Researcher: How does a nanobody grip a surface where water-loving carboxylates lie right beside greasy side chains? That is the problem at this site on a bacterial endonuclease domain-containing protein.

The target sequence is: MDKVFNRKEQVPIRRELRNHPTAAEASLWYRLRGSRLGVKFRRQHGIGPYVVDFYCPTARLAIELDGDSHCSQEVAKRDSMRQAWMEAQGVRVLRFLNDDVFNDIEAVLAVIHDILG

The starting nanobody is: QVQLVESGGGVVQPGRSLRLSCAASGSISSFNIMGWYRQAPGKQRELVASISRSGKVKNYADSVKGRFTISRDNSKNTMYLQMNSLKPEDTAVYYCYARNLVYRLFLDEDSSKYWGQGTQVTVSS

Predicted complex (target, then binder):
Amino acid sequence: MDKVFNRKEQVPIRRELRNHPTAAEASLWYRLRGSRLGVKFRRQHGIGPYVVDFYCPTARLAIELDGDSHCSQEVAKRDSMRQAWMEAQGVRVLRFLNDDVFNDIEAVLAVIHDILG
Amino acid sequence: QVQLVESGGGVVQPGRSLRLSCAASGSISSFNIMGWYRQAPGKQRELVASISRSGKVKNYADSVKGRFTISRDNSKNTMYLQMNSLKPEDTAVYYCYARNLVYRLFLDEDSSKYWGQGTQVTVSS
């Protein structure tokens, strides 16, 4: 079901190519899939008008990966409004940089695991 | 701004123990990752151990598993490294490290990494 008919994964290609988010997503997904932290995560999950990189329904936890720690003030404001909206819906949002997933994935997993309880 | 100060280093014989402490000048409860790195002469700084904010998730380098134990006491703003069965290859400068790993988009959020000045551990006969 996920492979041939998942055409939606190609829509955000521009952002992925610049920041290599597919590689960071794949690395983190490999560690999250199969309930490896004791809960189930889903990829590219819709929450209202937004799609998050990973979502755990039982913990109401969204995870987002970003490629750039130095974004414009306009981008930062837009992304903070998106996060505030999700938090108002009772969804907790953790945001990590792609570089930290690549360079320190065990720390990323420790933070996620700690939040899950 | 938070300052981290290590203590407990020294010169010990192989097989002995040391306990390192990392005291913070402010609250450490906001750091979701703390840990210890070490750097031996001529080598790159390497992770020794790390610990999550709640203390429930700990990671260790393979070379120290079973010998070292990391802990943190958020009420005392202090992190510890108990180093047992010390070996000459544990000789290094040990650095306390703290970070808020969750990226924040607001300009006034502190996402910086904090390092101590280091404490020397020498394991020698």

Modeller: Burying a charge costs energy unless a polar partner replaces the lost water, while hydrocarbon needs a close fit. All structures and outcomes here are computed, not measured, with binding judged from modelled interfaces. Numbering runs sequentially along each chain, without an antibody scheme. Each design is built on and compared with the current lead, initially the starting nanobody.

Researcher: What do p.Tyr103Arg and p.Ser112Tyr do in the binder's CDR3?

Modeller: They are predicted to be tolerated, but bring no gain and are not kept. Like tyrosine, Arg103 lies against target Asp66, Arg95 and Leu97 and bonds backbone to backbone with Arg95. It gains a salt bridge to Asp66 but brings its positive charge near Arg95, effects that may cancel. Binder position 112 makes no lasting contact either way.

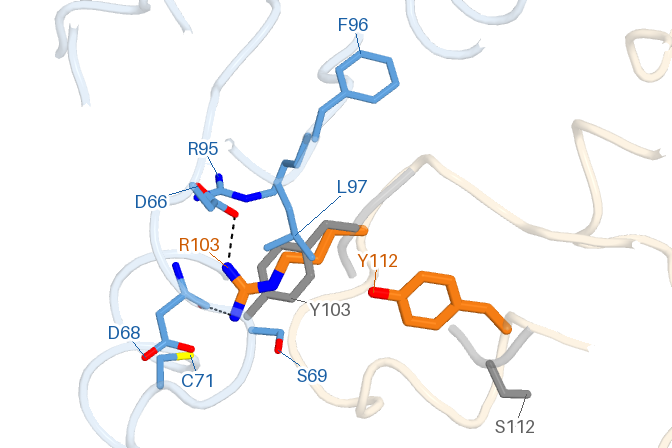
Substitutions p.Tyr103Arg and p.Ser112Tyr, with old side chains gray, new ones orange, and target residues including Asp66 and Arg95 blue. Each close-up shows one of several predicted models, with close polar atoms joined by dashes; the text goes by what most predictions agree on, which may be fewer bonds.

Researcher: What about p.Ser54Arg with p.Arg99Pro?

Modeller: That design comes out far behind in the prediction. In the current lead, Ser54 hydrogen-bonds to target Asp114 and Arg99 forms a salt bridge with target Asp100. The variant cannot be placed reliably, so its contacts are unknown, though proline has no charge to sustain that bridge.

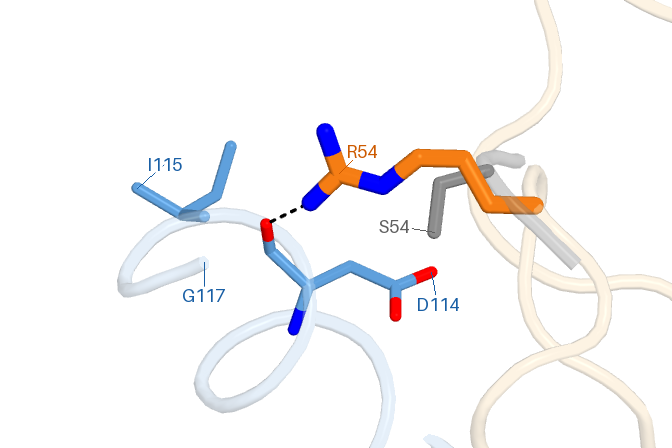
Substitution p.Ser54Arg with target Asp114, Ile115 and Gly117.

Researcher: And p.Ser54Lys with p.Leu105Tyr?

Modeller: This is expected to be a weaker binder. Lys54 still bonds to target Asp114, but the serine's side-chain bond gives way to one with the aspartate's backbone. Binder Leu105 rests against target Asp79 and Arg95, whereas tyrosine meets Ala76 and Ser80 instead. Either change could be responsible.

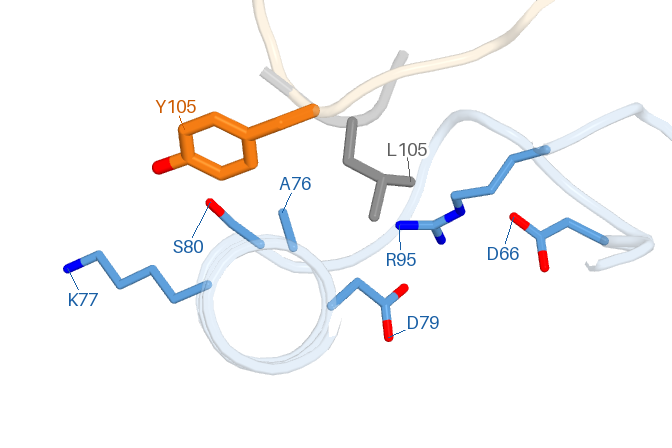
Substitution p.Leu105Tyr with target Ala76, Asp79, Ser80 and Arg95.

Researcher: How do p.Ser52Arg and p.Leu105Asn fare?

Modeller: They are predicted to be severely damaging, and no dependable complex emerges. Binder Ser52 sits against target Asp114 and hydrogen-bonds to it, so arginine may be too long despite its complementary charge. Asparagine also replaces a hydrophobic contact residue at binder position 105.

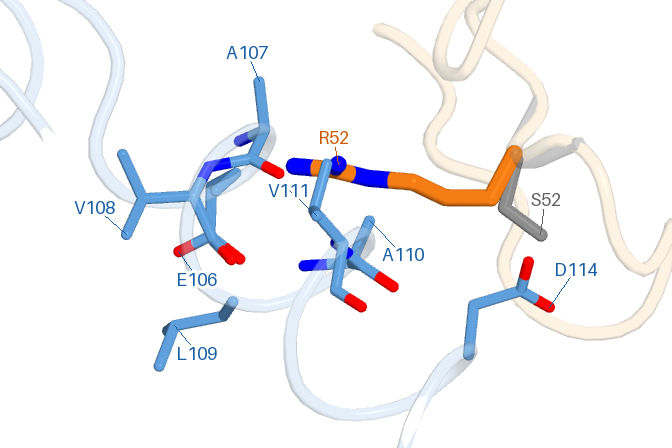
Substitution p.Ser52Arg, overlaid on the earlier pose, with target Ala110, Val111 and Asp114.

Researcher: What happens with p.Arg99Tyr and p.Leu107Phe?

Modeller: The prediction puts them far behind. Binder position 99 loses its salt bridge to target Asp100, and the tyrosine only grazes target Asp104 and Ala107. Binder position 107 has no stable contact before or after, making the lost charge pair the likelier cause.

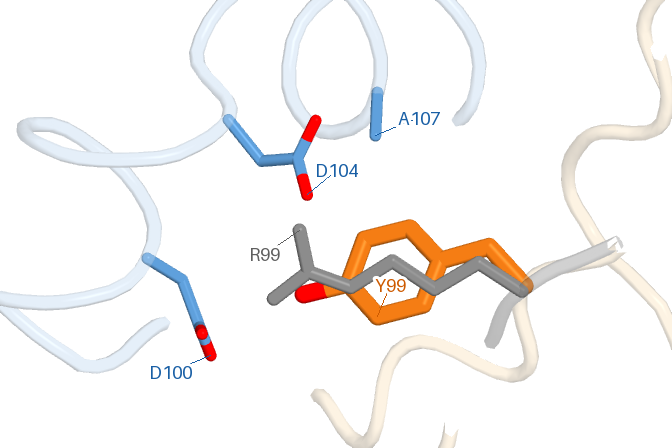
Substitution p.Arg99Tyr, with the old binder overlaid on the new pose, near target Asp100, Asp104 and Ala107.

Researcher: And p.Arg99Lys together with p.Leu101His?

Modeller: A much weaker binder is expected, with no trustworthy placement. Binder Leu101 nestles among target Phe96, Asp100, Ala107, Val108 and Val111, a largely hydrophobic patch that may suit polar histidine poorly. Lysine keeps arginine's charge but has less reach toward Asp100. The two effects cannot be separated.

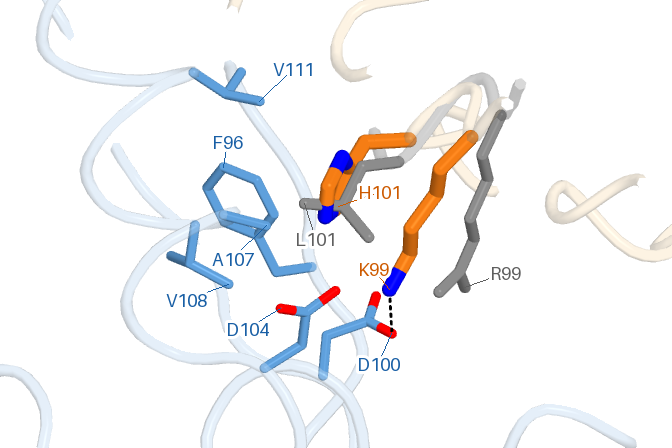
Substitutions p.Leu101His and p.Arg99Lys with target Phe96, Asp100 and Val111.

Researcher: What about p.Lys56Ser with p.Leu101Ile?

Modeller: This pair is predicted to be advantageous, and both enter the current lead. Binder Lys56 only brushes target Asp114 and Gly117, whereas Ser56 hydrogen-bonds to Asp114, as the backbone of binder Arg53 now does too. Ile101 covers much the same patch as leucine, exchanging target Val108 for Asp104. Better bonding around the aspartate, a better hydrophobic fit, or both could explain the gain.

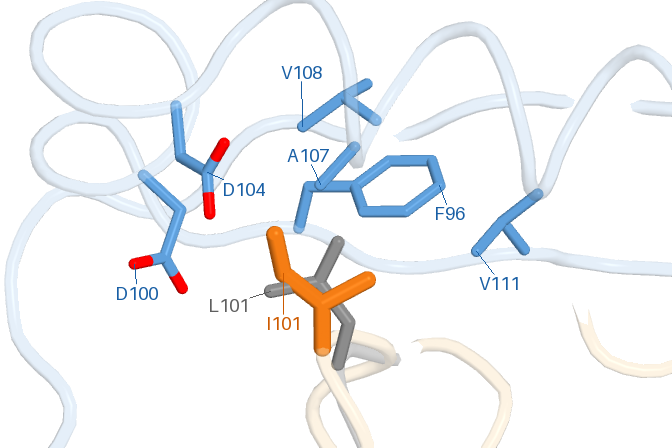
Substitution p.Leu101Ile with target Phe96, Asp104, Ala107 and Val111.

Researcher: How does CDR2 respond to p.Ser52Tyr and p.Val57His?

Modeller: The design falls far behind in the prediction, and its binding geometry is unresolved. In the current lead, Ser52 bonds to target Asp114 while Val57 leans on target Ala110 and His113. Two rings may be more than this close approach to the helix can accommodate.

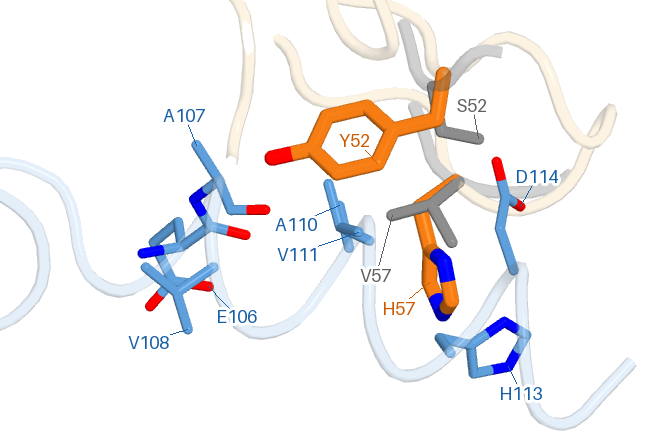
Substitutions p.Ser52Tyr and p.Val57His, overlaid on the earlier pose, with target Ala110, His113 and Asp114.

Researcher: What do p.Asn32Phe and p.Ser111Arg do?

Modeller: They are predicted to be strongly damaging. Phe32 in CDR1 touches target Val111, as asparagine does. Binder Arg111, unlike serine, reaches target Leu97 and forms a salt bridge with Asp100. Elsewhere, however, binder Ile101 loses target Val111, and binder Tyr103 loses its bond to the backbone of target Ser69. The new contacts may come at the expense of the existing fit.

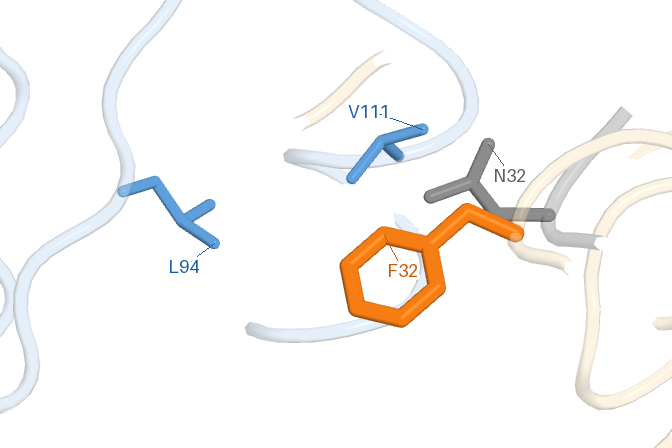
Substitution p.Asn32Phe with target Leu94 and Val111.

Researcher: And p.Arg99Tyr with p.Ile101Ser?

Modeller: This is expected to be a far weaker binder, and its position on the target is uncertain. Tyrosine cannot reproduce the salt bridge to target Asp100, and serine offers little to cover target Phe96 and Ala107. Both losses plausibly matter.

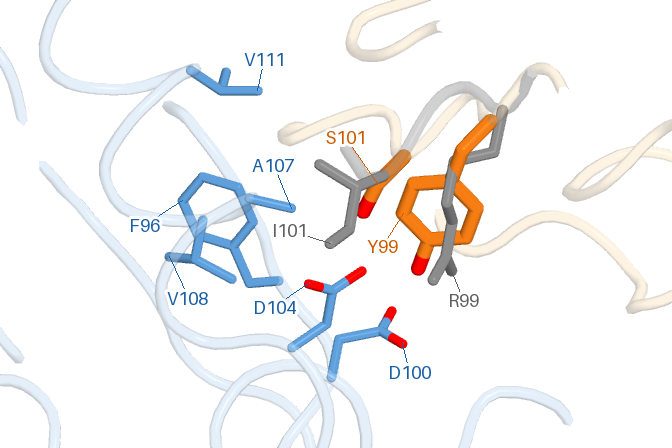
Substitutions p.Ile101Ser and p.Arg99Tyr, overlaid on the earlier pose, with target Phe96, Asp100 and Ala107.

Researcher: What of p.Ser52Phe and p.Ile101Tyr?

Modeller: They come out far behind, without a credible predicted complex. Phenylalanine removes the binder hydroxyl that bonds to target Asp114, while tyrosine may be too large for isoleucine's place between target Phe96 and the neighbouring helix.

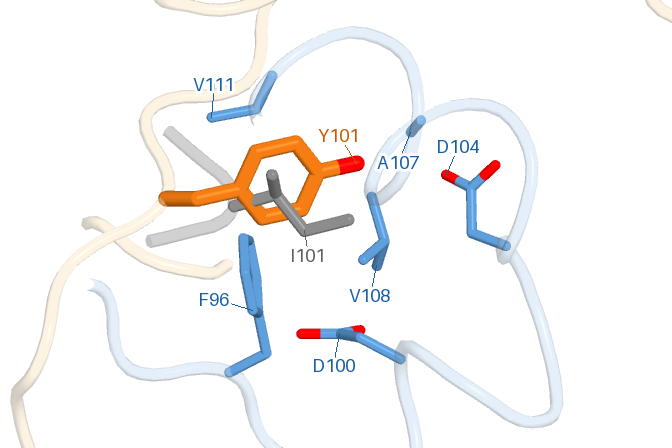
Substitution p.Ile101Tyr, overlaid on the earlier pose, with target Phe96, Ala107 and Val111.

Researcher: How about p.Ser52Arg with p.Tyr103Phe?

Modeller: Predicted binding is much weaker, and no arrangement is reliable. Phenylalanine keeps the ring of binder Tyr103 but lacks the hydroxyl for bonding to target Ser69. Since every design so far with a bulky binder residue 52 fares badly, I would not blame that missing hydroxyl alone.

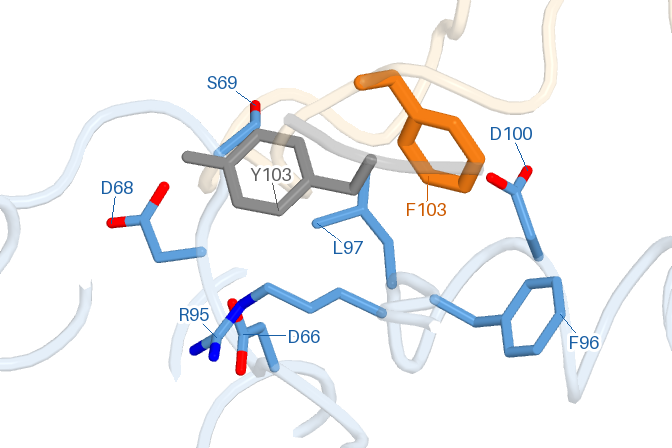
Substitution p.Tyr103Phe, overlaid on the earlier pose, with target Asp66, Ser69 and Arg95.

Researcher: What follows from p.Ser56Leu and p.Tyr97Lys?

Modeller: The prediction is about level, so the current lead stays. Leu56 gives up the hydrogen bond to target Asp114 and merely skims it. Binder position 97 has no persistent contact in either form, while binder Glu109 gains a bond to target Ser69. The Ser56 bond may therefore be dispensable, or its loss compensated.

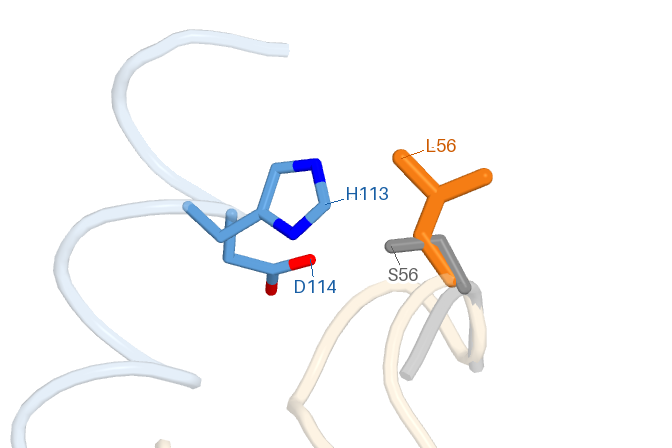
Substitution p.Ser56Leu with target His113 and Asp114.

Researcher: And p.Ser56His with p.Ile101Thr?

Modeller: These are predicted to be very damaging, leaving the new contacts undetermined. Threonine branches like isoleucine but is smaller and polar, probably a poor match for target Phe96 and Val111. Binder position 56 accepts leucine, which points suspicion toward threonine, although histidine beside target Asp114 could also contribute.

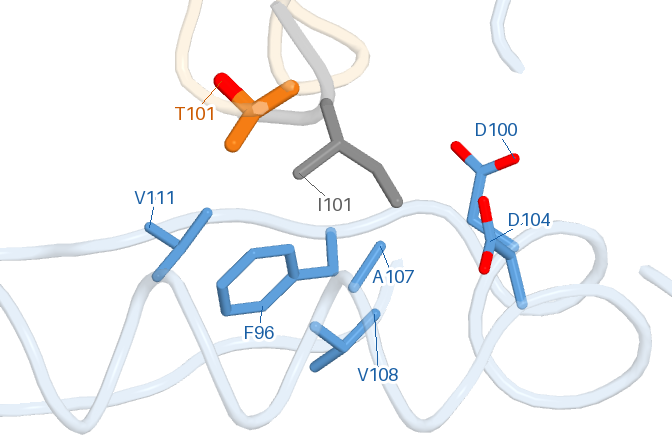
Substitution p.Ile101Thr, overlaid on the earlier pose, with target Phe96, Ala107 and Val111.

Researcher: What about p.Leu105Pro and p.Ser111Leu?

Modeller: This design comes out ahead in the prediction and becomes the current lead. Pro105 keeps leucine's contacts with target Asp79 and Arg95 and trades Ser80 for Ala76. Binder Leu111 settles against target Leu97, where serine makes no steady contact, although binder Arg53 loses its backbone bond to target Asp114. Proline may stiffen the loop while leucine buries more hydrophobic surface, but neither can be credited separately.

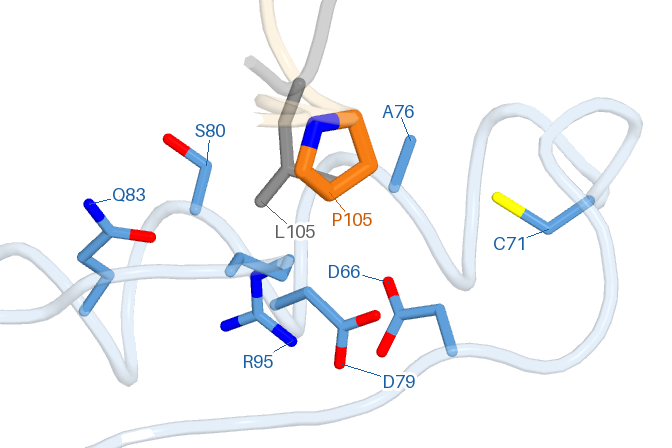
Substitution p.Leu105Pro with target Ala76, Asp79 and Arg95.

Researcher: How do p.Ser52Thr and p.Tyr103Arg fare?

Modeller: A stronger binder is expected, and both are carried forward. Thr52 preserves the hydrogen bond to target Asp114 and adds contact with Ala110, plausibly through its extra methyl group. Arg103 loses tyrosine's bond to target Ser69 but forms a salt bridge with Asp66 and retains the backbone pairing with Arg95. The same arginine gives no gain in its earlier pairing, so threonine or the changed surroundings may make the difference.

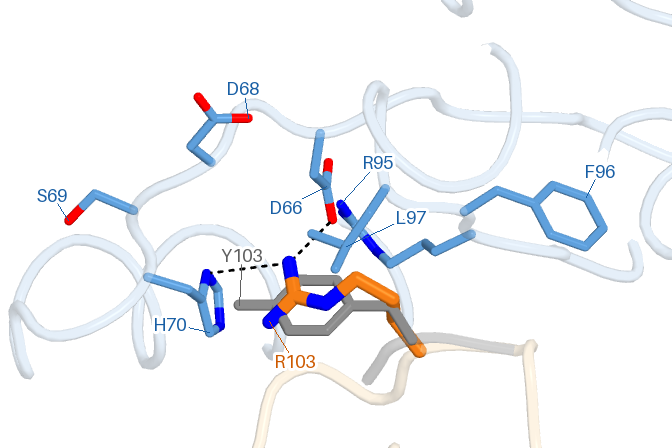
Substitution p.Tyr103Arg with target Asp66, Arg95, Phe96 and Leu97.

Researcher: And p.Ser56Thr with p.Tyr97Arg?

Modeller: They are predicted to be tolerated, without displacing the current lead. Thr56 keeps the bond to target Asp114, and binder residue 97 scarcely reaches target Asp104 either way. Binder Ile33 loses target Val111, and binder Arg103 loses its salt bridge to target Asp66. The contacts do not explain the even outcome, but it suggests that this bridge is not essential.

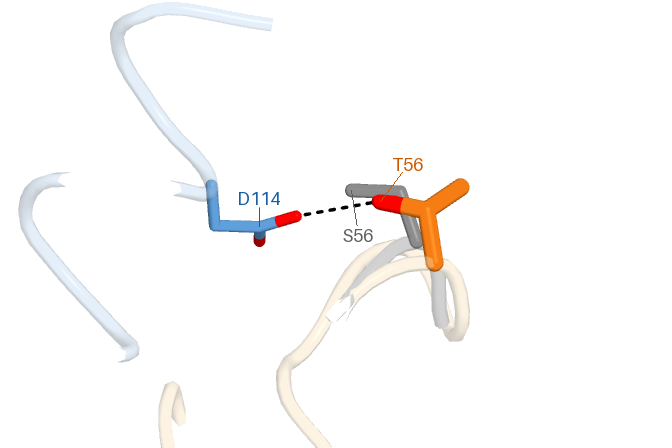
Substitution p.Ser56Thr with target Asp114.

Researcher: Which design is best overall?

Modeller: The one carrying p.Ser52Thr, p.Lys56Ser, p.Leu101Ile, p.Tyr103Arg, p.Leu105Pro and p.Ser111Leu. It comes out far ahead of the starting nanobody in the prediction, with a confidently modelled interface.

Its sequence is: QVQLVESGGGVVQPGRSLRLSCAASGSISSFNIMGWYRQAPGKQRELVASITRSGSVKNYADSVKGRFTISRDNSKNTMYLQMNSLKPEDTAVYYCYARNIVRRPFLDEDLSKYWGQGTQVTVSS

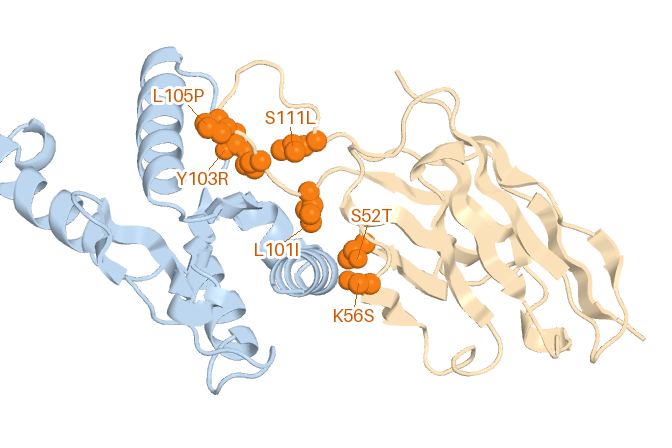
The whole final complex, with the target pale blue, the binder pale orange, and side chains that differ from the start as orange spheres.

Researcher: So what does this target want from a binder?

Modeller: The predictions favor small hydroxyl side chains in CDR2 around target Asp114: threonine or serine at binder position 52 and serine at 54, with more freedom at 56. Binder Asn32, Ile33 and Val57 cover the same helix.

In CDR3, they favor Arg99 opposite target Asp100, and isoleucine or leucine at 101 against target Phe96 and Ala107. Binder Val102 and an arginine or tyrosine at 103 follow the target strand, with residue 103 pairing with the backbone of target Arg95. Binder Pro105 and Leu111 are favored together, reaching the target's Asp79 helix and Leu97 respectively.

Because the substitutions come in pairs, individual preferences remain inferences. The recurring patterns argue against bulk at binder position 52, against replacing Arg99, and against polar or aromatic residues at 101. Long basic side chains at 52 or 54 also appear only in designs that fall behind: around target Asp114, the predictions favor short, well-placed hydrogen-bond donors over added positive charge.